Shaping an antibody against an HPr domain

The site on this HPr domain-containing protein from Eubacteriales poses a mixed chemical problem. Its helices and loops set arginines and glutamates among methionine, valine and isoleucine, so a binder meets both charges and nonpolar surface in one small area. The binder here is an antibody Fv, numbered sequentially along each chain. All structures and binding effects below are computed, not measured.

Target sequence: MSKKELVVGTSLVERPIAMLVQTAGRYASELHLQMDNKNINLKSIMGVISIGNLVGHDVVISADGPDEEEALEAIVEFLS

Starting antibody: VH: QVQLQQSGPELVKPGASVKMSCKASGYTFTDYFLGWVKQRTGQGLEWIGEINPYNGRAYYNEKFKDKATLTADKSSNTAYMQLSSLTSEDSAVYFCARLSVTDTESIDYWGQGTTVTVSS VL: DIELTQSPASLSASVGETVTITCRASGNIDNYLAWYQQKQGKSPQLLVYKASNLADGVPSRFSGSGSGTQYSLKINSLQPEDFGSYYCQHSSQSPPLTFGGGTKLEIK

Computed backbone of the complex, before any changes:
Amino acid sequence: MSKKELVVGTSLVERPIAMLVQTAGRYASELHLQMDNKNINLKSIMGVISIGNLVGHDVVISADGPDEEEALEAIVEFLS
Amino acid sequence: QVQLQQSGPELVKPGASVKMSCKASGYTFTDYFLGWVKQRTGQGLEWIGEINPYNGRAYYNEKFKDKATLTADKSSNTAYMQLSSLTSEDSAVYFCARLSVTDTESIDYWGQGTTVTVSS
Amino acid sequence: DIELTQSPASLSASVGETVTITCRASGNIDNYLAWYQQKQGKSPQLLVYKASNLADGVPSRFSGSGSGTQYSLKINSLQPEDFGSYYCQHSSQSPPLTFGGGTKLEIK
Repeated sequence: MSKKELVVGTSLVERPIAMLVQTAGRYASELHLQMDNKNINLKSIMGVISIGNLVGHDVVISADGPDEEEALEAIVEFLS
Repeated sequence: QVQLQQSGPELVKPGASVKMSCKASGYTFTDYFLGWVKQRTGQGLEWIGEINPYNGRAYYNEKFKDKATLTADKSSNTAYMQLSSLTSEDSAVYFCARLSVTDTESIDYWGQGTTVTVSS
Repeated sequence: DIELTQSPASLSASVGETVTITCRASGNIDNYLAWYQQKQGKSPQLLVYKASNLADGVPSRFSGSGSGTQYSLKINSLQPEDFGSYYCQHSSQSPPLTFGGGTKLEIK
């Protein structure tokens, strides 16, 4: 399992949130975003929509699986 | 008003490479993954792969990872696919295809197709 | 890897008939299934997404149904413009995106 903390960048405002879910779906690893007391599956469109505004929040991204390093890098890049 | 306009037909020799284009209009190019589909004459549809035009990351069907190279130029709203080491098996119509952001799983717009003919 | 099996591979029917095309998945795809129509010499067009939702502009005589591993496309009151090929497709959380083998619908 690999993890990364980051502050979600303002560029996310300009893109459909569905692309985050699509990006996560390209990797075999389990991918989760933790914000405050919430931990959501990044491969679930309903989960991602339910968390609300991500921009400017401190989050922890976790990846667990055979491609976890590549998956984590891609999600962190998307959110930066 | 969404349009995916593909480049014209290609007649090429075995062993060569070909690069085709898909120019997007009527929407924000970087907001949607753009994919590519192969169809041989009288055959079904095969997914080749897709590209995120925002960051240039491409994702390939394993069958095509040594055959196809996907790129995107966001300044011209154009995606490209290059096919290398062409054989008669590569003769087909190739479609570009926009992935929906509404349901995340379907293709909502298709290009008109580019016919590639590999001939000795 | 999920495989999609369409049946029948070909079908002949008359205008006004009701036809059903099926798509069976090798594993549960949780309604992440789309249907496309392709007329000869043309690009495919989306008919149905998420198993049962009609795409914009698709006539209501088309309907999608199913769940789990078994899905169907039904065409009520077949029209001359409905013949062509039909493909199911899934793109669940299990890449790659996959198409069924197709069903050719011919007019009798």

Each mutant is built on and compared with the template, the best design so far, initially the starting antibody.

What do heavy-chain E50L and R57K do, given that E50 forms a salt bridge with target R26, while R57 pairs with target E77 and rests on A74?

Prediction: The mutant scores far below the template. No reliable pose emerges, so its contacts are unknown. Leucine cannot form a salt bridge, a plausible cost, but the shorter lysine may also contribute.

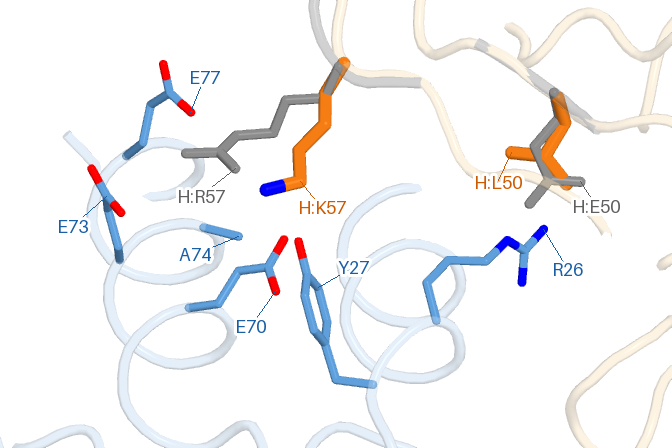
Heavy-chain E50L and R57K overlaid on the template's pose, with old side chains gray, new ones orange and target residues, including R26 and E77, blue. Here and below, any dashes link polar atoms that lie close in one sampled model; only those that persist from model to model count as bonds in the text.

Heavy-chain F33 lies against target M19 and Q22, and heavy-chain L99 grazes target Q22 and R26. What follows from F33W with L99I?

Prediction: Predicted binding is greatly reduced, and the complex cannot be placed with confidence. A larger ring or shifted branch might crowd the interface.

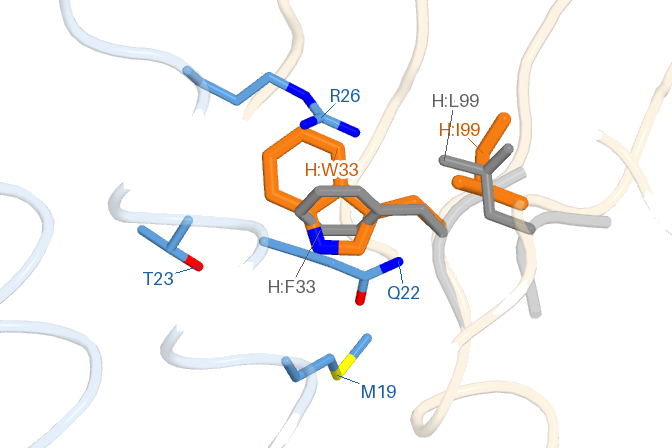
Heavy-chain F33W and L99I with target M19, Q22, T23 and R26.

How do heavy-chain Y32R and Y54T fare, when Y32 only brushes target M19 and Y54 leans on target R15?

Prediction: This mutant is predicted to bind more weakly. Both new residues keep the same partners, so the contacts offer no clear explanation.

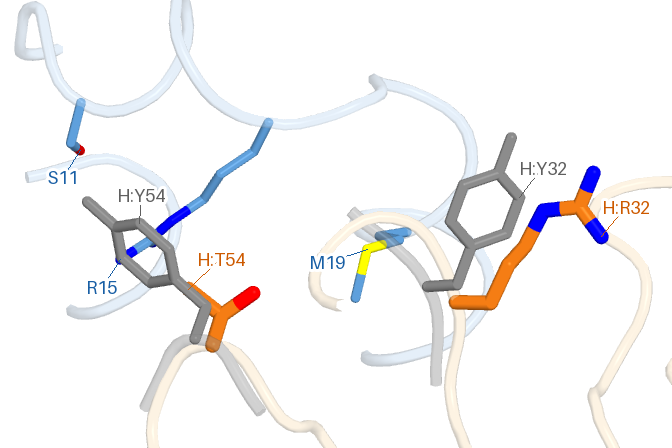
Heavy-chain Y32R and Y54T with target S11, R15 and M19.

Light-chain Q93 touches target K43 and hydrogen bonds to its backbone, while light-chain S94 has no lasting contact. What about Q93F with S94G?

Prediction: Predicted binding is improved, and this becomes the template. F93 settles against target V21, Q22 and I45, G94 skims target G25 and R26, and heavy-chain E105 gains packing and a hydrogen bond with target Q22. The ring probably suits the nonpolar valine and isoleucine, and glycine may let the loop adjust, but their shares cannot be separated.

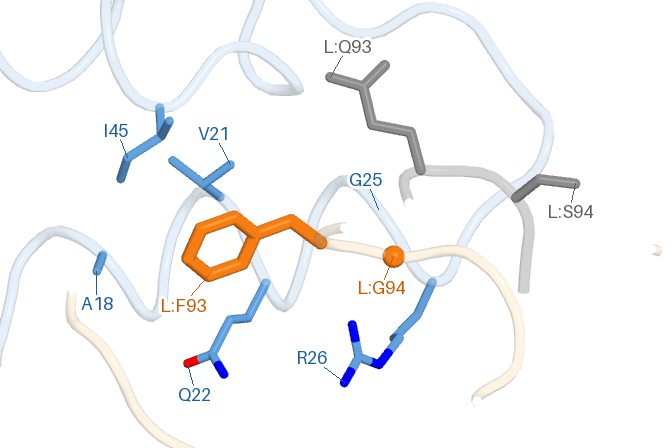
Light-chain Q93F and S94G near target V21, Q22 and I45, with the old binder overlaid on the new pose.

Heavy-chain Y54 contacts target R15, and heavy-chain Y59 lies against target R26 and Y27, hydrogen bonding to the latter. What comes of Y54W with Y59R?

Prediction: The mutant scores below the template. W54 reaches target R15, E77 and F78, but R59 gives up target Y27 and puts positive charge beside R26. Heavy-chain R57 shifts its salt bridge from target E77 to E70, and heavy-chain E105 loses its hydrogen bond to target Q22. Repulsion and rearrangement may outweigh the added packing.

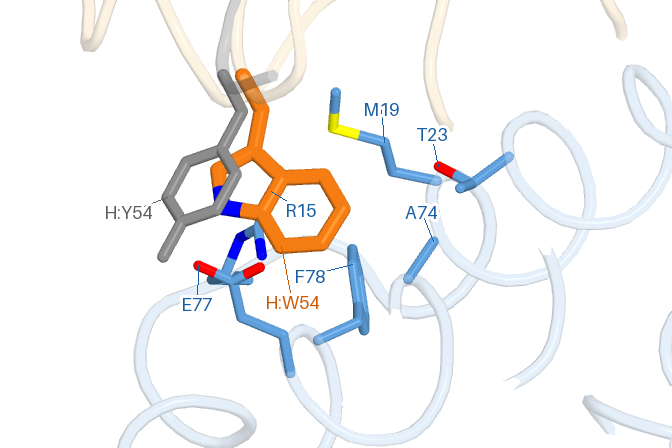
Heavy-chain Y54W near target R15, E77 and F78, with the old binder overlaid on the new pose.

What if heavy-chain Y54F alters the ring on target R15, while light-chain F93D replaces the ring on target V21, Q22 and I45?

Prediction: Much weaker binding is predicted. F54 stays on target R15, but D93 leaves the nonpolar patch for target K43. Despite some new contacts elsewhere, heavy-chain E105 loses its hold on target Q22 and R26. A carboxylate probably suits that patch poorly, though Y54F may share the cost.

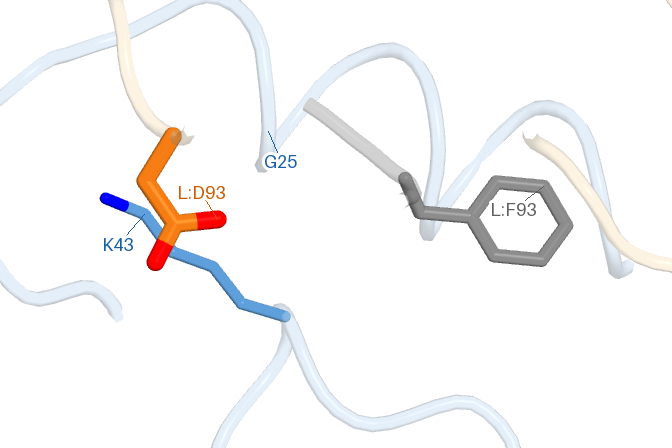
Light-chain F93D near target G25 and K43, with the old binder overlaid on the new pose.

With those same starting contacts, how does heavy-chain Y54F fare alongside light-chain F93T?

Prediction: Predicted binding is reduced. F54 keeps target R15, while T93 only skims target V21, Q22 and G25. Since the previous mutant also carries Y54F, the milder loss suggests that neutral threonine is better tolerated than aspartate here.

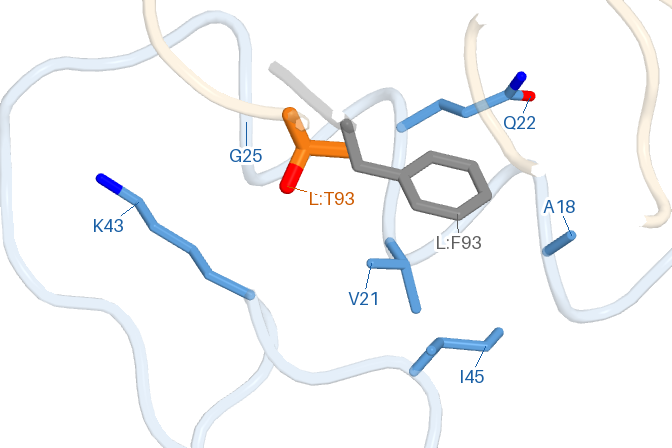
Light-chain F93T with target V21, Q22, G25 and I45.

Heavy-chain L99 makes glancing contact with target Q22 and R26. What does L99P do alone?

Prediction: It scores far below the template. P99 still grazes target Q22, and so small a contact change hardly explains the drop. Proline restricts the backbone and removes its amide hydrogen, so it may disturb the base of the CDR-H3 loop.

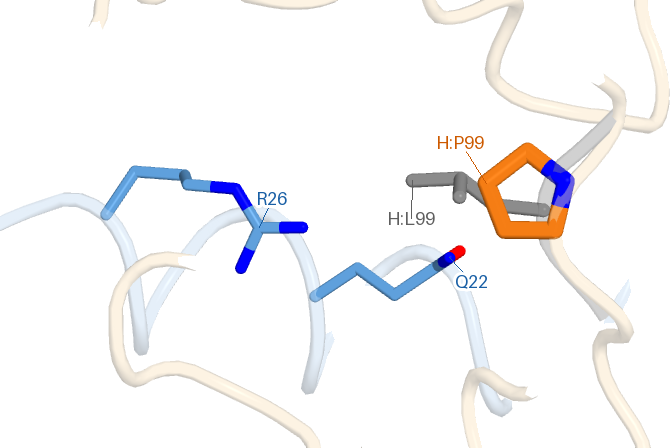
Heavy-chain L99P with target Q22 and R26.

What happens with heavy-chain D31R and Y54R, where the old residues rest on target P16 and R15, respectively?

Prediction: The pair is predicted to bind more weakly. R31 touches target E14 and P16, R54 sits against the like-charged target R15, and heavy-chain E105 loses its hydrogen bond to target Q22. Repulsion between the arginines is a likely contributor.

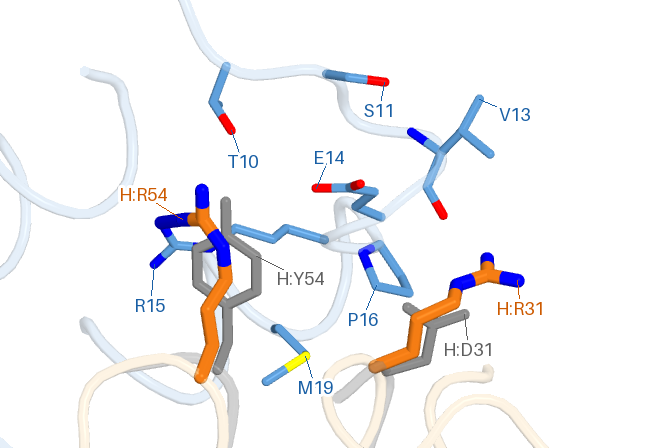
Heavy-chain D31R and Y54R with target E14, R15 and P16.

In this template, heavy-chain F33 covers target M19, Q22 and R26, while heavy-chain R57 meets target A74 and E77. How do F33Y and R57N compare?

Prediction: Predicted binding is sharply reduced. Y33 keeps target M19 and Q22 and adds a hydrogen bond to T23, but N57 finds no stable partner. The lost salt bridge may matter most, although burying a new hydroxyl can also be costly.

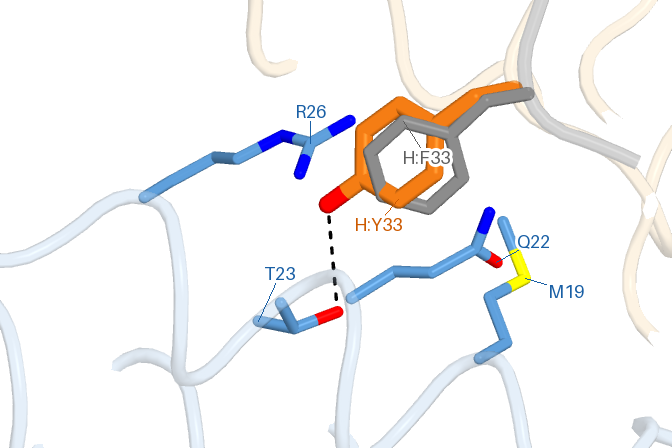
Heavy-chain F33Y with target M19, Q22, T23 and R26.

Light-chain F93 sits on target V21, Q22 and I45, and light-chain P95 brushes target G25. What is the effect of F93P with P95H?

Prediction: Predicted binding is essentially unchanged, and the template stays. P93 moves to target K43, while H95 still brushes target G25. Light-chain G94 gains a backbone hydrogen bond with target G25, and heavy-chain D103 reaches target I45. These gains may offset losing the ring and the hydrogen bond from heavy-chain E105 to target Q22.

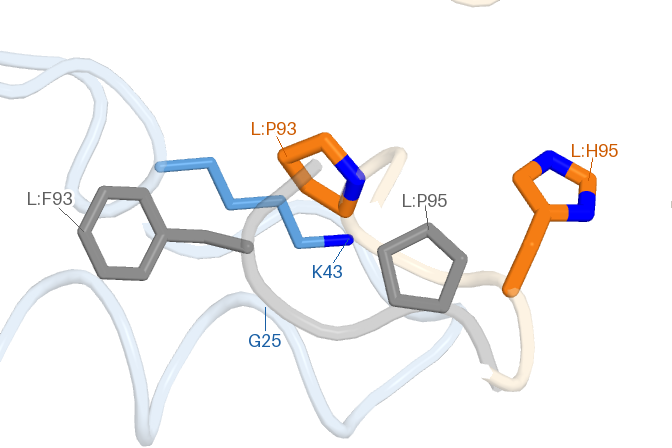
Light-chain F93P and P95H near target G25 and K43, with the old binder overlaid on the new pose.

What do heavy-chain Y59F and T102M do, when Y59 touches target R26 and hydrogen bonds to Y27, and T102 skims target A18 and I45?

Prediction: The mutant scores below the template. F59 retains the packing without the hydrogen bond, and M102 grazes only target A18. Although heavy-chain Y54 gains a hydrogen bond to target E14, the missing hydroxyl or the longer methionine may cost more.

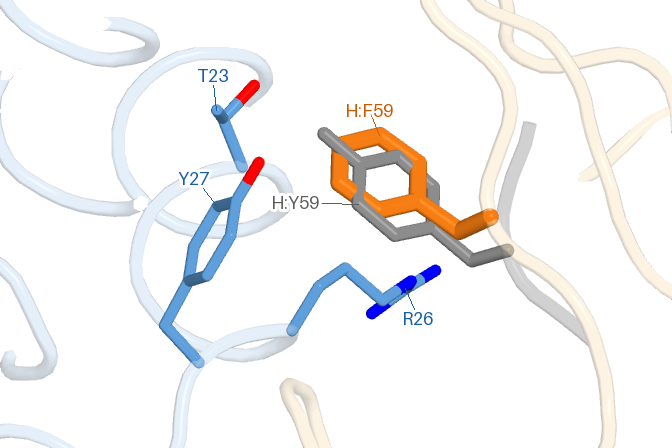
Heavy-chain Y59F with target T23, R26 and Y27.

Heavy-chain E105 hydrogen bonds to target Q22 and forms a salt bridge with R26, both lightly touched by heavy-chain L99. What about L99F with E105N?

Prediction: Weaker binding is expected. N105 keeps the hydrogen bond but loses the salt bridge and packing, while F99 just reaches target Q22. Removing the charge is a plausible cause, though the bulkier ring could contribute.

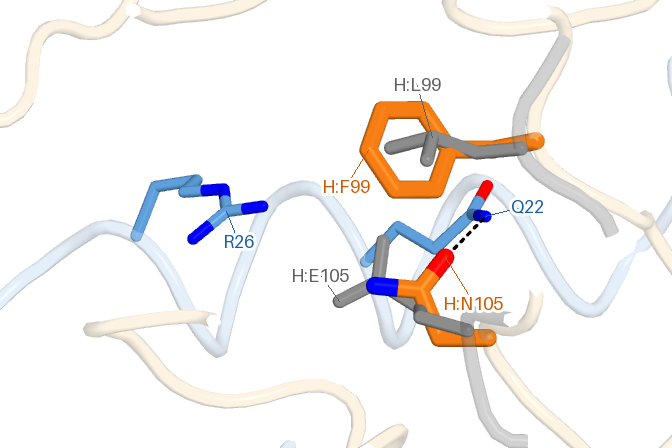
Heavy-chain L99F and E105N with target Q22 and R26.

How do heavy-chain Y32W and T102V fare, given the faint contacts of Y32 with target M19 and of T102 with target A18 and I45?

Prediction: Together they score far below the template. W32 still brushes target M19, V102 has no persistent contact, and heavy-chain E105 stops packing against target Q22. These modest changes leave the size of the loss unexplained.

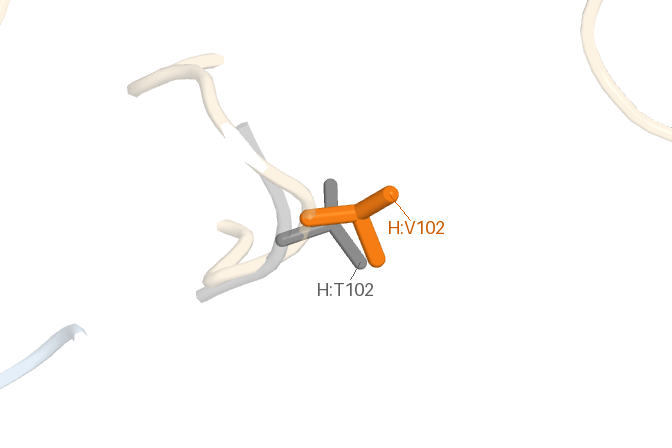
Heavy-chain T102V, with no target residue close enough to draw.

Heavy-chain N52 grazes target M19 and T23, and light-chain G94 grazes target G25 and R26. What follows from N52D with G94E?

Prediction: The mutant is predicted to bind more tightly, and both substitutions enter the template. D52 forms a salt bridge with target R15, while E94 only skims target G25. Aspartate adds a complementary charge with little change in size, making it the likelier source of the gain, though neither substitution is tested alone.

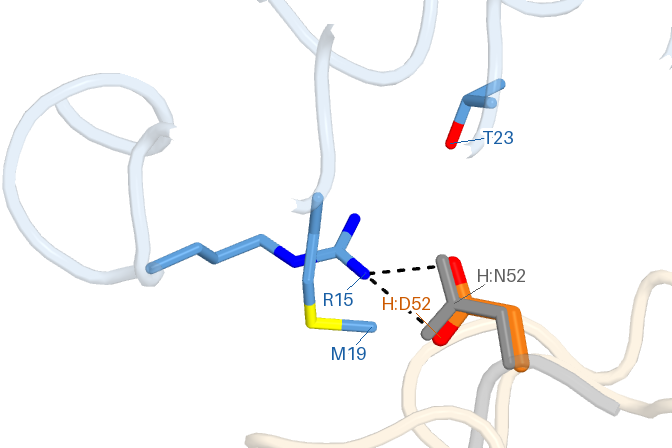
Heavy-chain N52D with target R15, M19 and T23.

Heavy-chain S100 hydrogen bonds through its backbone to target Q22. What does S100T do?

Prediction: It scores above the template and replaces it. T100 itself has no lasting target contact, but heavy-chain V101 now rests on target A18 and Q22, while heavy-chain F33 leaves target R26. The branched threonine probably acts indirectly, favoring a loop shape that presents its neighbor to the helix.

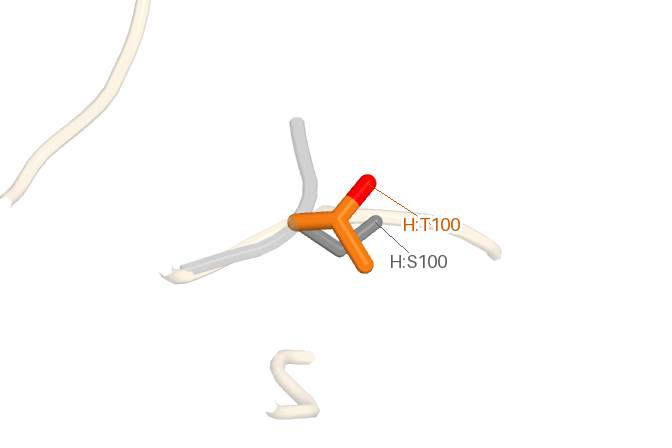
Heavy-chain S100T, with no target residue near enough to show.

What comes of heavy-chain R57Y and L99S, where R57 touches target A74 and pairs with E77, and L99 brushes target Q22 and R26?

Prediction: Predicted binding is greatly reduced. Y57 keeps both partners but trades the salt bridge for a hydrogen bond, and S99 hydrogen bonds to target Q22. Heavy-chain Y59 loses its bond to target Y27, and light-chain F93 slips off target V21 and Q22. The new bonds apparently cannot repay these losses.

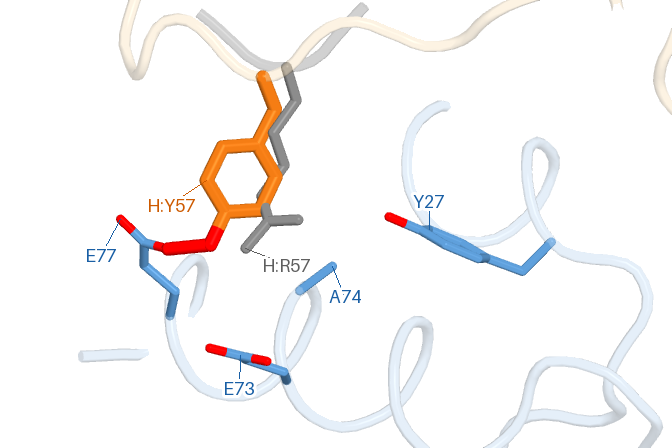
Heavy-chain R57Y with target Y27, E73, A74 and E77.

Heavy-chain Y54 still leans on target R15. How does Y54R fare by itself?

Prediction: It is predicted to bind more weakly. R54 gains a salt bridge with target E14 but lies against the positive R15, and heavy-chain V101 shifts from target A18 and Q22 to P16. Tyrosine probably suits this spot by offering the target arginine a flat, uncharged surface.

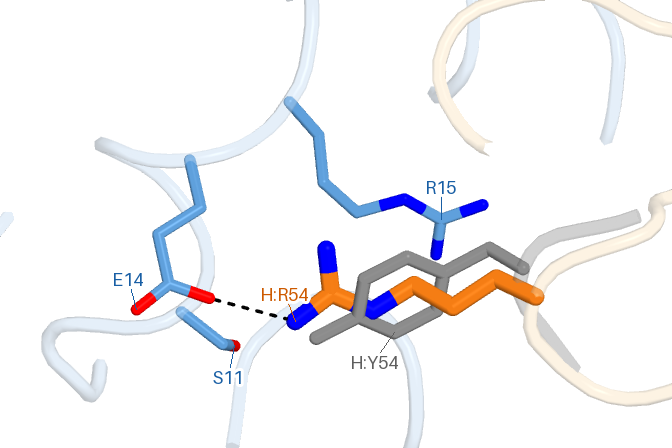
Heavy-chain Y54R with target S11, E14 and R15.

The best design carries heavy-chain N52D and S100T with light-chain Q93F and S94E, the last by way of glycine. It scores far above the starting antibody, and its interface is modelled with confidence.

Final antibody: VH: QVQLQQSGPELVKPGASVKMSCKASGYTFTDYFLGWVKQRTGQGLEWIGEIDPYNGRAYYNEKFKDKATLTADKSSNTAYMQLSSLTSEDSAVYFCARLTVTDTESIDYWGQGTTVTVSS VL: DIELTQSPASLSASVGETVTITCRASGNIDNYLAWYQQKQGKSPQLLVYKASNLADGVPSRFSGSGSGTQYSLKINSLQPEDFGSYYCQHSSFEPPLTFGGGTKLEIK

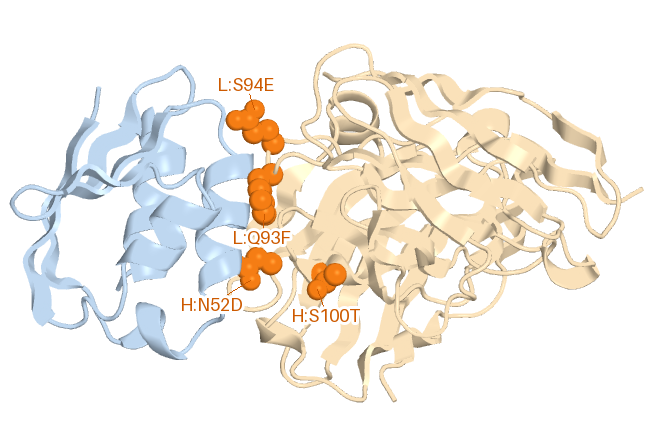
The whole final complex, with the target pale blue, the binder pale orange and side chains that differ from the start as orange spheres.

The predictions favor matched charges: acidic heavy-chain residues at 50 and 105 for target R26, aspartate at heavy-chain 52 for target R15, and arginine at heavy-chain 57 for target E77. Among these they favor rings, with heavy-chain F33 on target M19 and Q22, heavy-chain Y54 on target R15, and heavy-chain Y59 hydrogen bonding to target Y27. Light-chain F93 suits the patch at target V21 and I45, although proline there does about as well when paired with light-chain H95. In the heavy-chain CDR-H3 loop, L99 and T100 appear to provide support while V101 meets the target.

Most of these preferences rest on paired substitutions and remain inferences. The predictions argue against positive charge beside target R15 or R26, aspartate at light-chain 93, proline at heavy-chain 99, and giving up a salt bridge for a neutral hydrogen bond.